User: The target is a CdiI immunity protein domain-containing protein from Paracoccaceae: MNFGDWRNSILCYLSADSFEPEVLKARLHASPGWREEFRLAFEAALAANNFNIVEWQRDLNFQFGSDRELRAWLEKVFKFLFASGGTPTAPGQ

The starting nanobody, numbered sequentially: EVQLVESGGGLVQPGGSLRLSCAASGVTGEIYAMGWFRQAPGKGREFVATHLLAGSDGRTNYADSVKGRFTISRDNAGNSVYLQMNSLRAEDTAVYYCLFLLLISPPSGTFKSYWGQGTQVTVSS

Predicted structure:
Amino acid sequence: MNFGDWRNSILCYLSADSFEPEVLKARLHASPGWREEFRLAFEAALAANNFNIVEWQRDLNFQFGSDRELRAWLEKVFKFLFASGGTPTAPGQ
Amino acid sequence: EVQLVESGGGLVQPGGSLRLSCAASGVTGEIYAMGWFRQAPGKGREFVATHLLAGSDGRTNYADSVKGRFTISRDNAGNSVYLQMNSLRAEDTAVYYCLFLLLISPPSGTFKSYWGQGTQVTVSS
Repeated sequence: MNFGDWRNSILCYLSADSFEPEVLKARLHASPGWREEFRLAFEAALAANNFNIVEWQRDLNFQFGSDRELRAWLEKVFKFLFASGGTPTAPGQ
Repeated sequence: EVQLVESGGGLVQPGGSLRLSCAASGVTGEIYAMGWFRQAPGKGREFVATHLLAGSDGRTNYADSVKGRFTISRDNAGNSVYLQMNSLRAEDTAVYYCLFLLLISPPSGTFKSYWGQGTQVTVSS
């Protein structure tokens, strides 16, 4: 597995068209180098805290009530992938 | 235009030390993370150490196989990253790659990974 863009992986596995959080977690676990690069990029994105809700809603095909709700959902995804968080649910459905 | 130049690799006996350096040029954005990865022959690229620069806490992370022996650091200007490798072992033999993670936008939350060309570390008696 080559290193992939963390954002594109979120869009691929966690969009409204294909919501498979367990598959993403399993693929990351199978490729520890990629998992750590992915985690670093995700942490950096959360620290930057400048998510554009219009872009993310379009690309995920989900609706969020606010930038804060989008960020909160991404934090749940992070905890599921890399900590003890439970499986995330599709937003707004 | 972002170019990463690694140096400090070489041949060393077990128990020895090396210090790897990686200097970035052409950086026009914010660097959000730095790190070192390595690849031994016939294996996948493996994480060694990372240094998150985004936010205020400056968190570092290490692979279990190198904890206590390797130390990641950066200069105060932030354009260079280092890896101090002590108590080297044969299993540390690999090509070592530095990684810089730069913010690009749009879309928001998008980063670009820049990799160096690699520096060979060989630990052999």

Model: Every structure and outcome here is computed, and none is confirmed by experiment.

User: The first variant swaps binder Ala33 to Gly and Pro107 to Gln. Ala33 touches target Leu40, and Pro107 target Arg7. Is complex formation favoured or disfavoured?

Model: Favoured, in the prediction, so this becomes the reference. Gly33 only grazes target Leu40, Gln107 brushes target Asn50 and Asn52, and binder Ser108 loses contacts. Thinner contacts don't explain the gain, and neither swap can be credited alone.

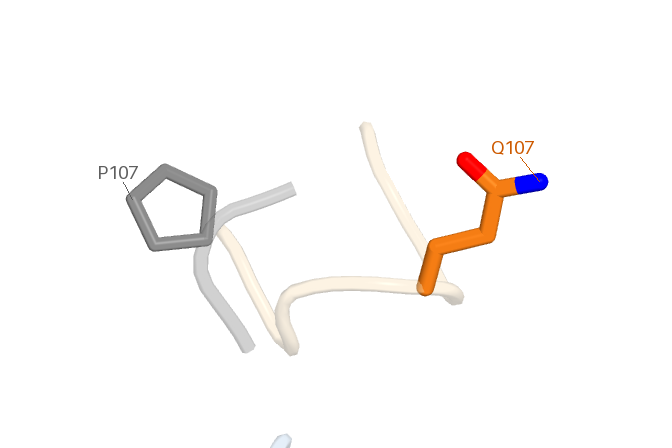
Pro107 to Gln, with the old binder overlaid on the new pose, old side chain gray and new orange; target residues, blue in close-ups, are too distant to appear. Only one of the repeated predictions is pictured each time, with dashes for its possible hydrogen bonds; some don't hold up in repeat predictions, and the text doesn't count them.

User: Binder Leu52, in CDR2, rests against target Leu40, Glu43 and Ala44. Does Leu52 to Gln improve complementarity?

Model: No, predicted binding worsens. Gln52 keeps only Leu40, which binder Thr50 stops touching. A polar amide probably suits this largely nonpolar helix face less well.

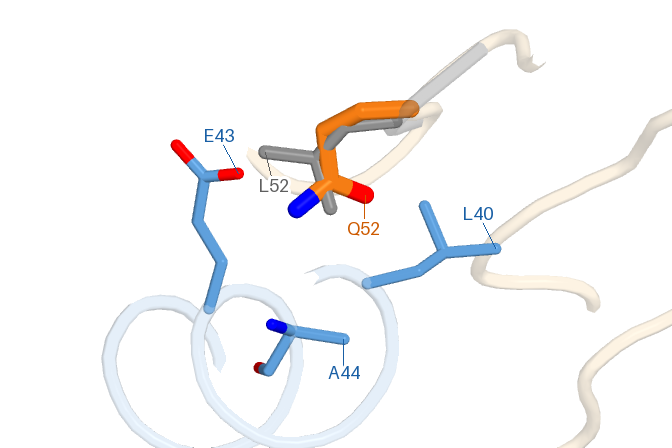
Leu52 to Gln, with target Leu40, Glu43 and Ala44.

User: Take Leu52 to Trp at that same spot, plus Gly109 to Asn in CDR3, where glycine forms a backbone hydrogen bond with target Asn50. Stronger or weaker candidate?

Model: Much weaker, by prediction. The binder has no reliable placement, so its contacts can't be read. Tryptophan may be too bulky, but either swap could be responsible.

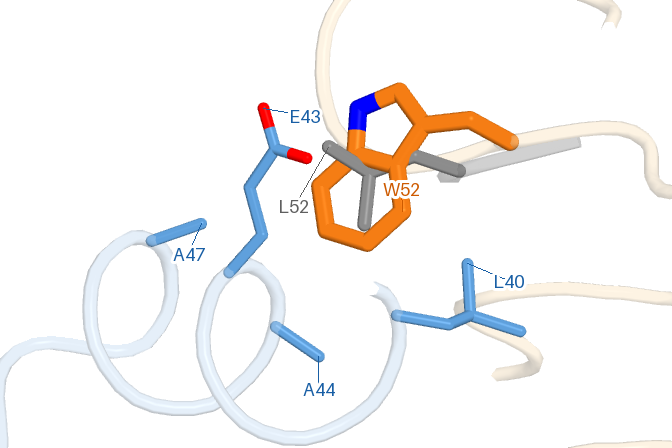
Leu52 to Trp, with target Leu40, Glu43, Ala44 and Ala47.

User: What happens to affinity with just Gly109 to Leu, at that contact with target Asn50?

Model: Predicted affinity rises, making this the reference. Leu109 lies against target Phe51, probably burying nonpolar surface that glycine cannot cover.

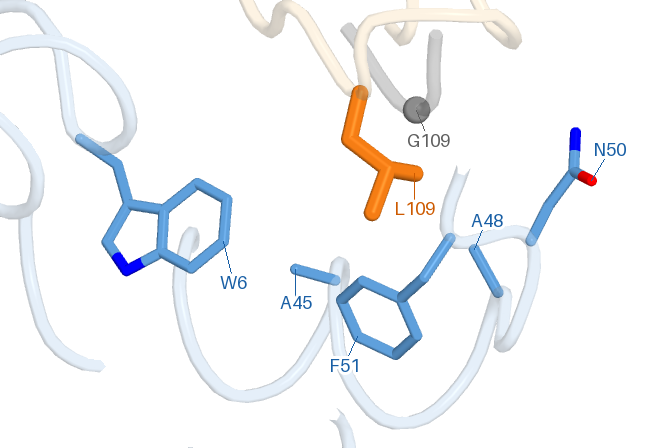
Gly109 to Leu, with target Trp6, Asn50 and Phe51.

User: Binder Arg59, in CDR2, forms a salt bridge with target Glu43, and Leu109 meets target Phe51. Should I welcome or worry about Arg59 to Ser with Leu109 to Gly?

Model: Worry, as binding is predicted to worsen. The salt bridge and Phe51 contact disappear, as does binder Ser108's hydrogen bond to target Arg7. Undoing the helpful leucine probably explains at least part.

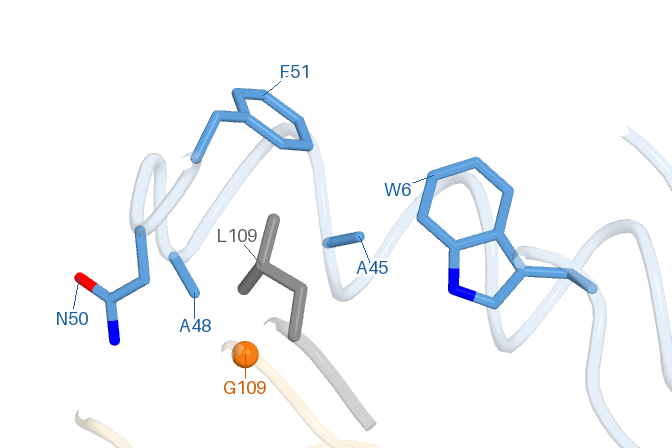
Leu109 to Gly, with target Trp6, Asn50 and Phe51.

User: Does Arg59 to Tyr alone, at the bridge to target Glu43, favour or disfavour the complex?

Model: It disfavours the modelled complex. Tyr59 finds no lasting contact, suggesting that the positive charge opposite Glu43 matters.

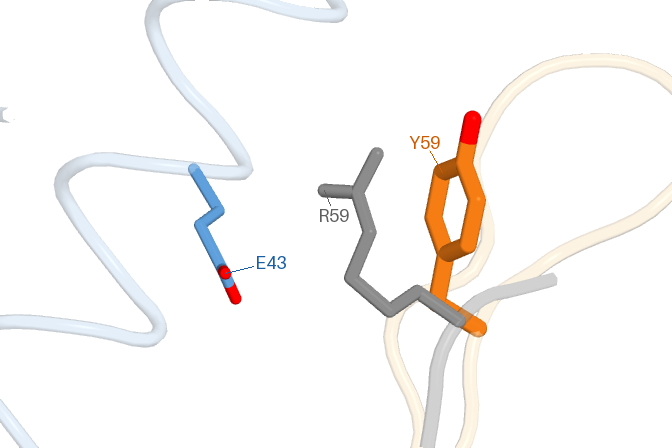
Arg59 to Tyr, with target Glu43.

User: In CDR3, Leu102 has no consistent target contact, while Ser108 touches target Arg7 and shares a backbone hydrogen bond with it. Do Leu102 to Val and Ser108 to Asn improve the fit?

Model: Yes, predicted binding improves, and both enter the reference. Val102 stays off the target and Asn108 keeps the same Arg7 interactions, so the contacts reveal neither why nor which swap helps.

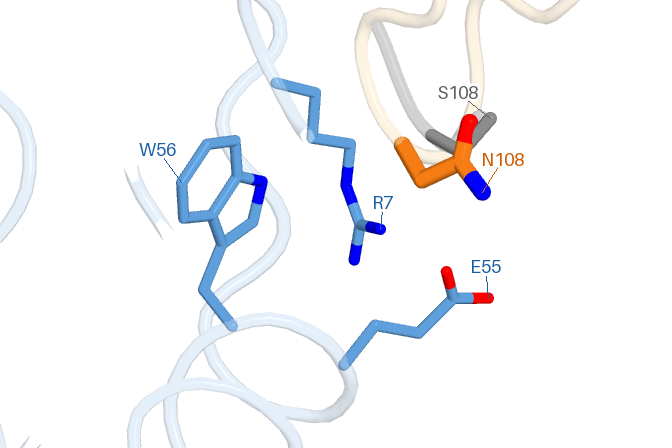
Ser108 to Asn, with target Arg7, Glu55 and Trp56.

User: Binder Asn108 holds target Arg7, and Leu109 now touches target Asn50 and Phe51. Would Asn108 to Tyr with Leu109 to Tyr be stronger or weaker?

Model: Far weaker, the prediction suggests. Tyr108 adds target Glu55, while Tyr109 adds target Ala45, Ala48 and a hydrogen bond to Asn50's backbone. Binder Pro106 loses its own bond to Asn50. Despite the wider contact, one or both rings may crowd the loop.

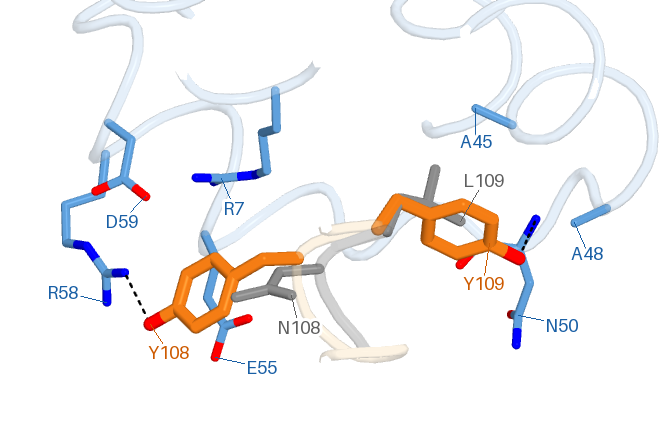
Asn108 to Tyr and Leu109 to Tyr, with target Arg7, Ala45, Asn50 and Glu55.

User: Binder Ser113, in CDR3, hydrogen-bonds to target Glu37. What does Ser113 to Thr do to affinity?

Model: Computed affinity falls. Thr113 keeps the bond and presses against Glu37, while binder framework residue Phe37 loses contact with that glutamate. Room for an extra methyl may be limited.

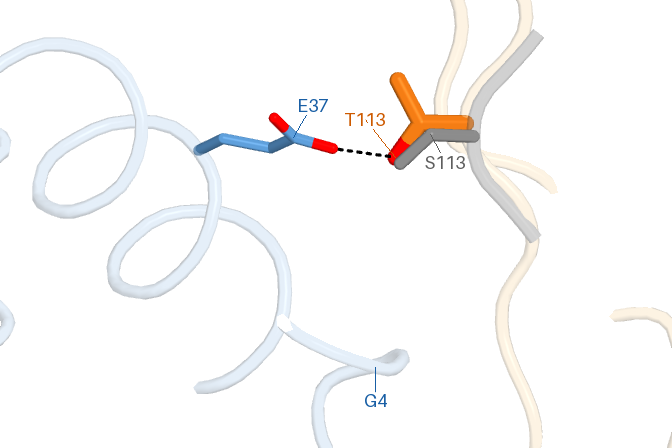
Ser113 to Thr, with target Gly4 and Glu37.

User: Is Leu109 to His, beside target Asn50 and Phe51, cause for hope or concern?

Model: Concern, since predicted binding drops sharply. His109 keeps both neighbours and adds target Ala45, while binder Pro106's bond to Asn50 goes. A rigid, polar ring probably fits here less well than leucine.

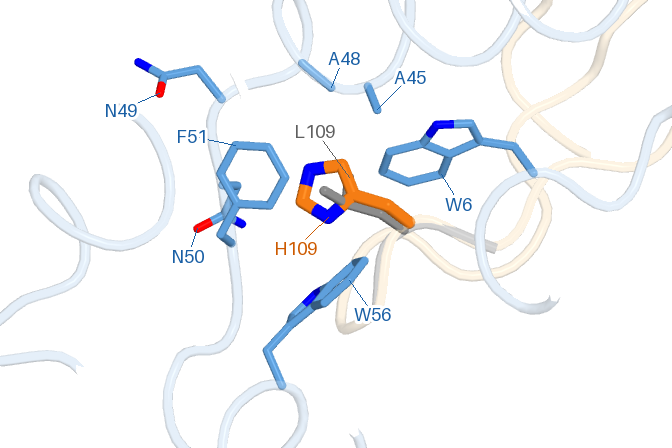
Leu109 to His, with target Ala45, Asn50 and Phe51.

User: Binder Phe111, in CDR3, covers target Ala44 and Ala45. Is complex formation favoured by Phe111 to Leu?

Model: Formation is predicted to be about the same, so the reference stays. Leu111 shifts to target Ala41, while binder Ala54 and Leu109 reach the vacated alanines, perhaps compensating. Binder Pro106's bond to target Asn50 goes here too, so that loss alone needn't be costly.

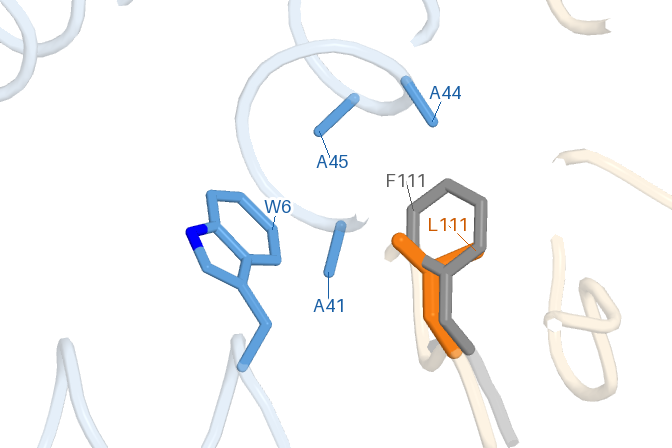
Phe111 to Leu, with target Ala41, Ala44 and Ala45.

User: Now pair Phe111 to Leu, over those alanines, with Ala54 to Leu in CDR2, where alanine skims target Ala47. Does complementarity improve?

Model: No, modelled binding worsens. Leu54 spreads over target Ala44, Ala47 and Ala48, Leu111 again meets target Ala41, and binder Asn61 loses a hydrogen bond to target Glu36. Since Leu111 alone is neutral, Leu54 is the likelier cause, perhaps nudging the binder out of position.

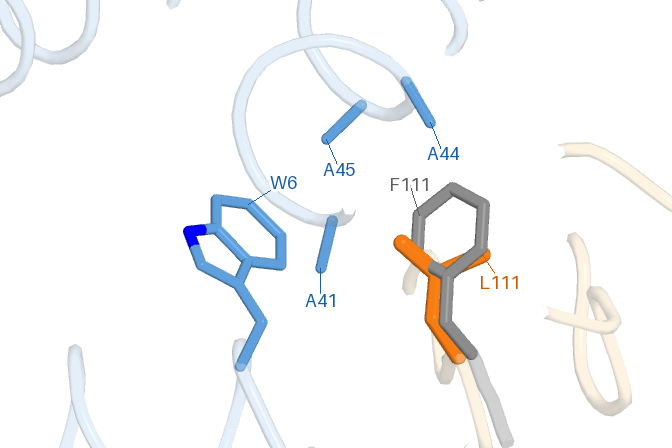
Phe111 to Leu, with target Trp6, Ala41, Ala44 and Ala45.

User: Binder Pro106 has its backbone bond to target Asn50, and Leu109 adjoins target Asn50 and Phe51. Do Pro106 to Ala and Leu109 to Glu make a stronger or weaker candidate?

Model: A much weaker one, as modelled. Ala106 keeps the bond. Glu109 forms a salt bridge with target Arg7 and hydrogen bonds with target Asn52 and Trp56, but binder Asn108 loses Arg7. Burying a charge or loosening the loop may outweigh the new bonds.

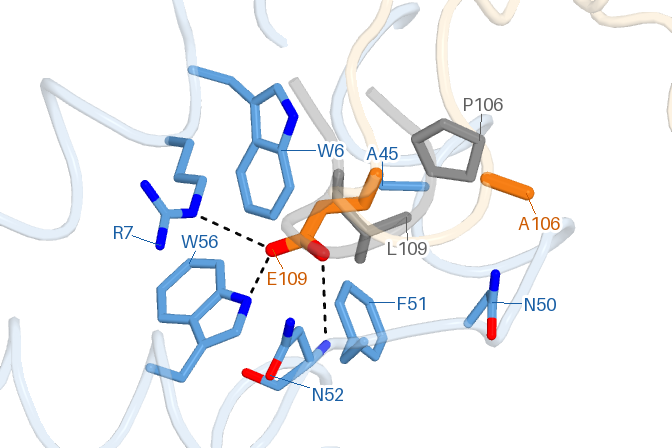
Pro106 to Ala and Leu109 to Glu, with target Arg7, Phe51, Asn52 and Trp56.

User: In CDR3, Leu101 touches target Leu40 and Ala41, and Phe111 target Ala44 and Ala45. What happens to affinity with Leu101 to Ile and Phe111 to Leu?

Model: Predicted affinity holds roughly steady, leaving the reference unchanged. Both keep those partners, and Leu111 adds target Trp6. This patch seems to accept similar hydrophobic shapes.

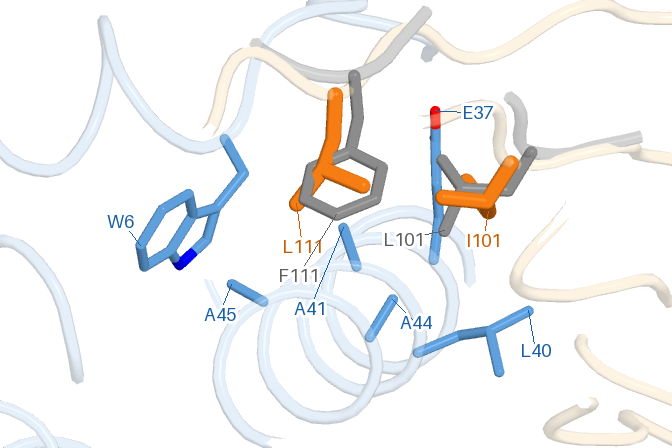
Leu101 to Ile and Phe111 to Leu, with target Trp6, Leu40, Ala41 and Ala44.

User: Binder Pro106 bonds to target Asn50, and Ser113 to target Glu37. Should I welcome or worry about Pro106 to His with Ser113 to Lys?

Model: Worry, as binding is predicted to worsen greatly. His106 keeps the backbone bond and Lys113 makes a salt bridge with Glu37, so these contacts don't explain it. Lysine's size or the loss of proline's stiffness could contribute.

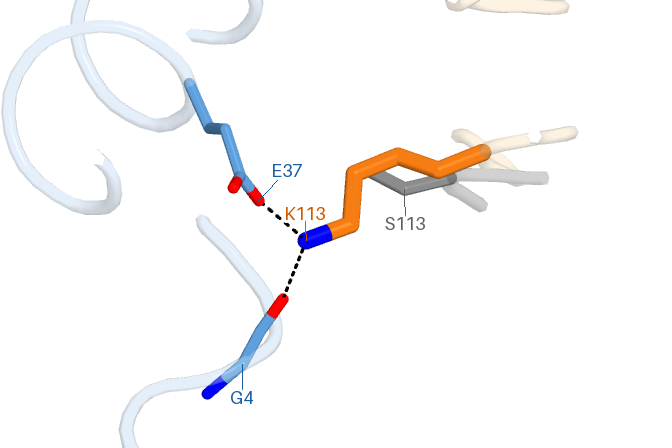
Ser113 to Lys, with target Gly4 and Glu37.

User: Binder Ala54 skims target Ala47, and Leu109 meets target Asn50 and Phe51. Do Ala54 to Ser and Leu109 to Pro favour or disfavour the complex?

Model: Neither, by prediction, so the reference stands. Ser54 remains marginal, Pro109 contacts target Ala45 and Phe51, and binder Asn108's backbone bond moves from target Arg7 to Trp56. Compact, nonpolar proline plausibly does leucine's job.

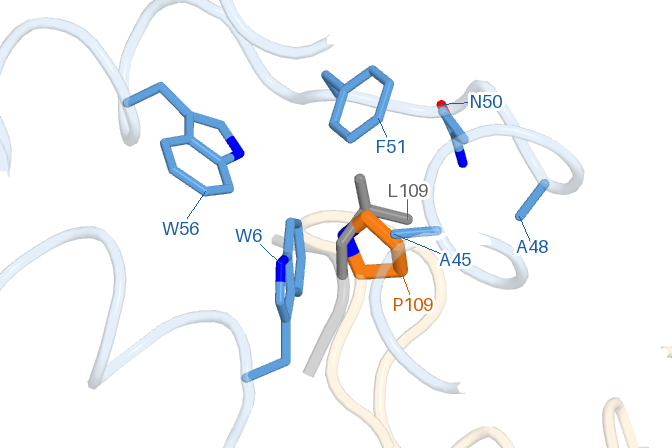
Leu109 to Pro, with target Ala45, Phe51 and Trp56.

User: Binder Tyr32, in CDR1, lies over target Ala44 and Ala48. Does Tyr32 to Glu improve the fit?

Model: No, predicted binding is essentially unchanged, and tyrosine stays. Glu32 only brushes Ala44, which binder Ala54 now contacts, and CDR3 picks up target Trp56. The ring seems dispensable, perhaps because others compensate.

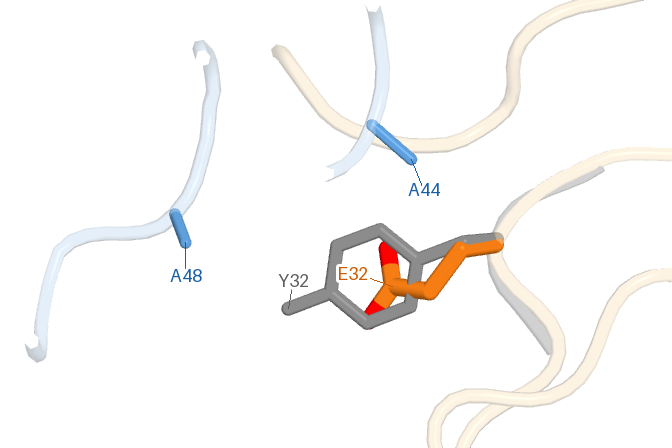
Tyr32 to Glu, with target Ala44 and Ala48.

User: Consider Pro106 to Gly, at the bond to target Asn50, with Leu109 to Phe, beside target Asn50 and Phe51. Stronger or weaker?

Model: Far weaker, in the prediction. Gly106 loses the bond, although Phe109 extends to target Trp6, Ala45 and Ala48. A floppier loop, an oversized ring or both may be responsible.

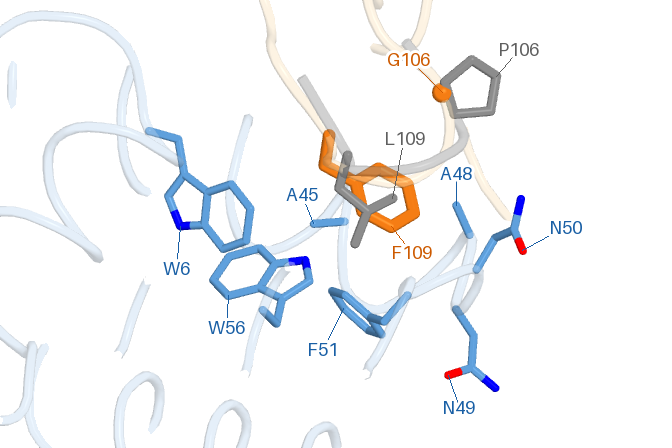
Pro106 to Gly and Leu109 to Phe, with target Trp6, Ala45, Asn50 and Phe51.

User: Which design is best overall, and what does this target want?

Model: The best carries Ala33 to Gly, Leu102 to Val, Pro107 to Gln, Ser108 to Asn and Gly109 to Leu. Its modelled interface is confident, and it is predicted to bind far better than the start: EVQLVESGGGLVQPGGSLRLSCAASGVTGEIYGMGWFRQAPGKGREFVATHLLAGSDGRTNYADSVKGRFTISRDNAGNSVYLQMNSLRAEDTAVYYCLFLVLISPQNLTFKSYWGQGTQVTVSS

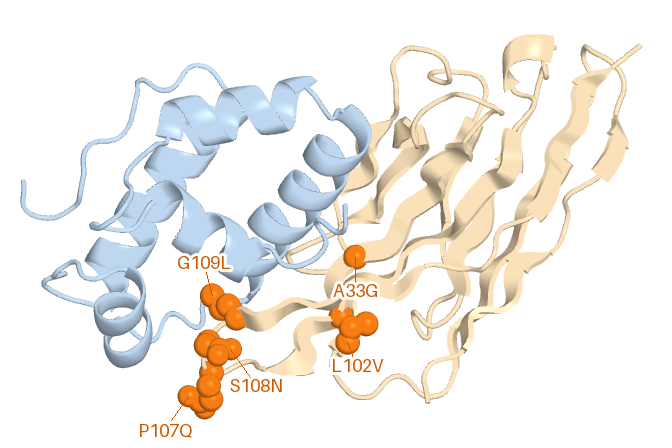
The final complex, target pale blue and binder pale orange, with changed side chains as orange spheres.

The predictions favour hydrophobic cover for the target helix from Leu40 to Ala45, with leucine at binder 52, leucine or isoleucine at 101, and phenylalanine or leucine at 111. Against target Phe51, they favour a modest nonpolar side chain at binder 109, leucine or possibly proline. The favoured polar partners are binder Arg59 for target Glu43 and the small Ser113 for target Glu37, with binder Asn108 beside target Arg7.

They discourage glutamine at binder 52, bulk at 54 or 113, and losing the charge at 59. Every variant with an aromatic or polar residue at 109, or without Pro106, fares far worse, though only histidine at 109 is tested alone. Extra contacts by themselves are no guide to better predicted binding.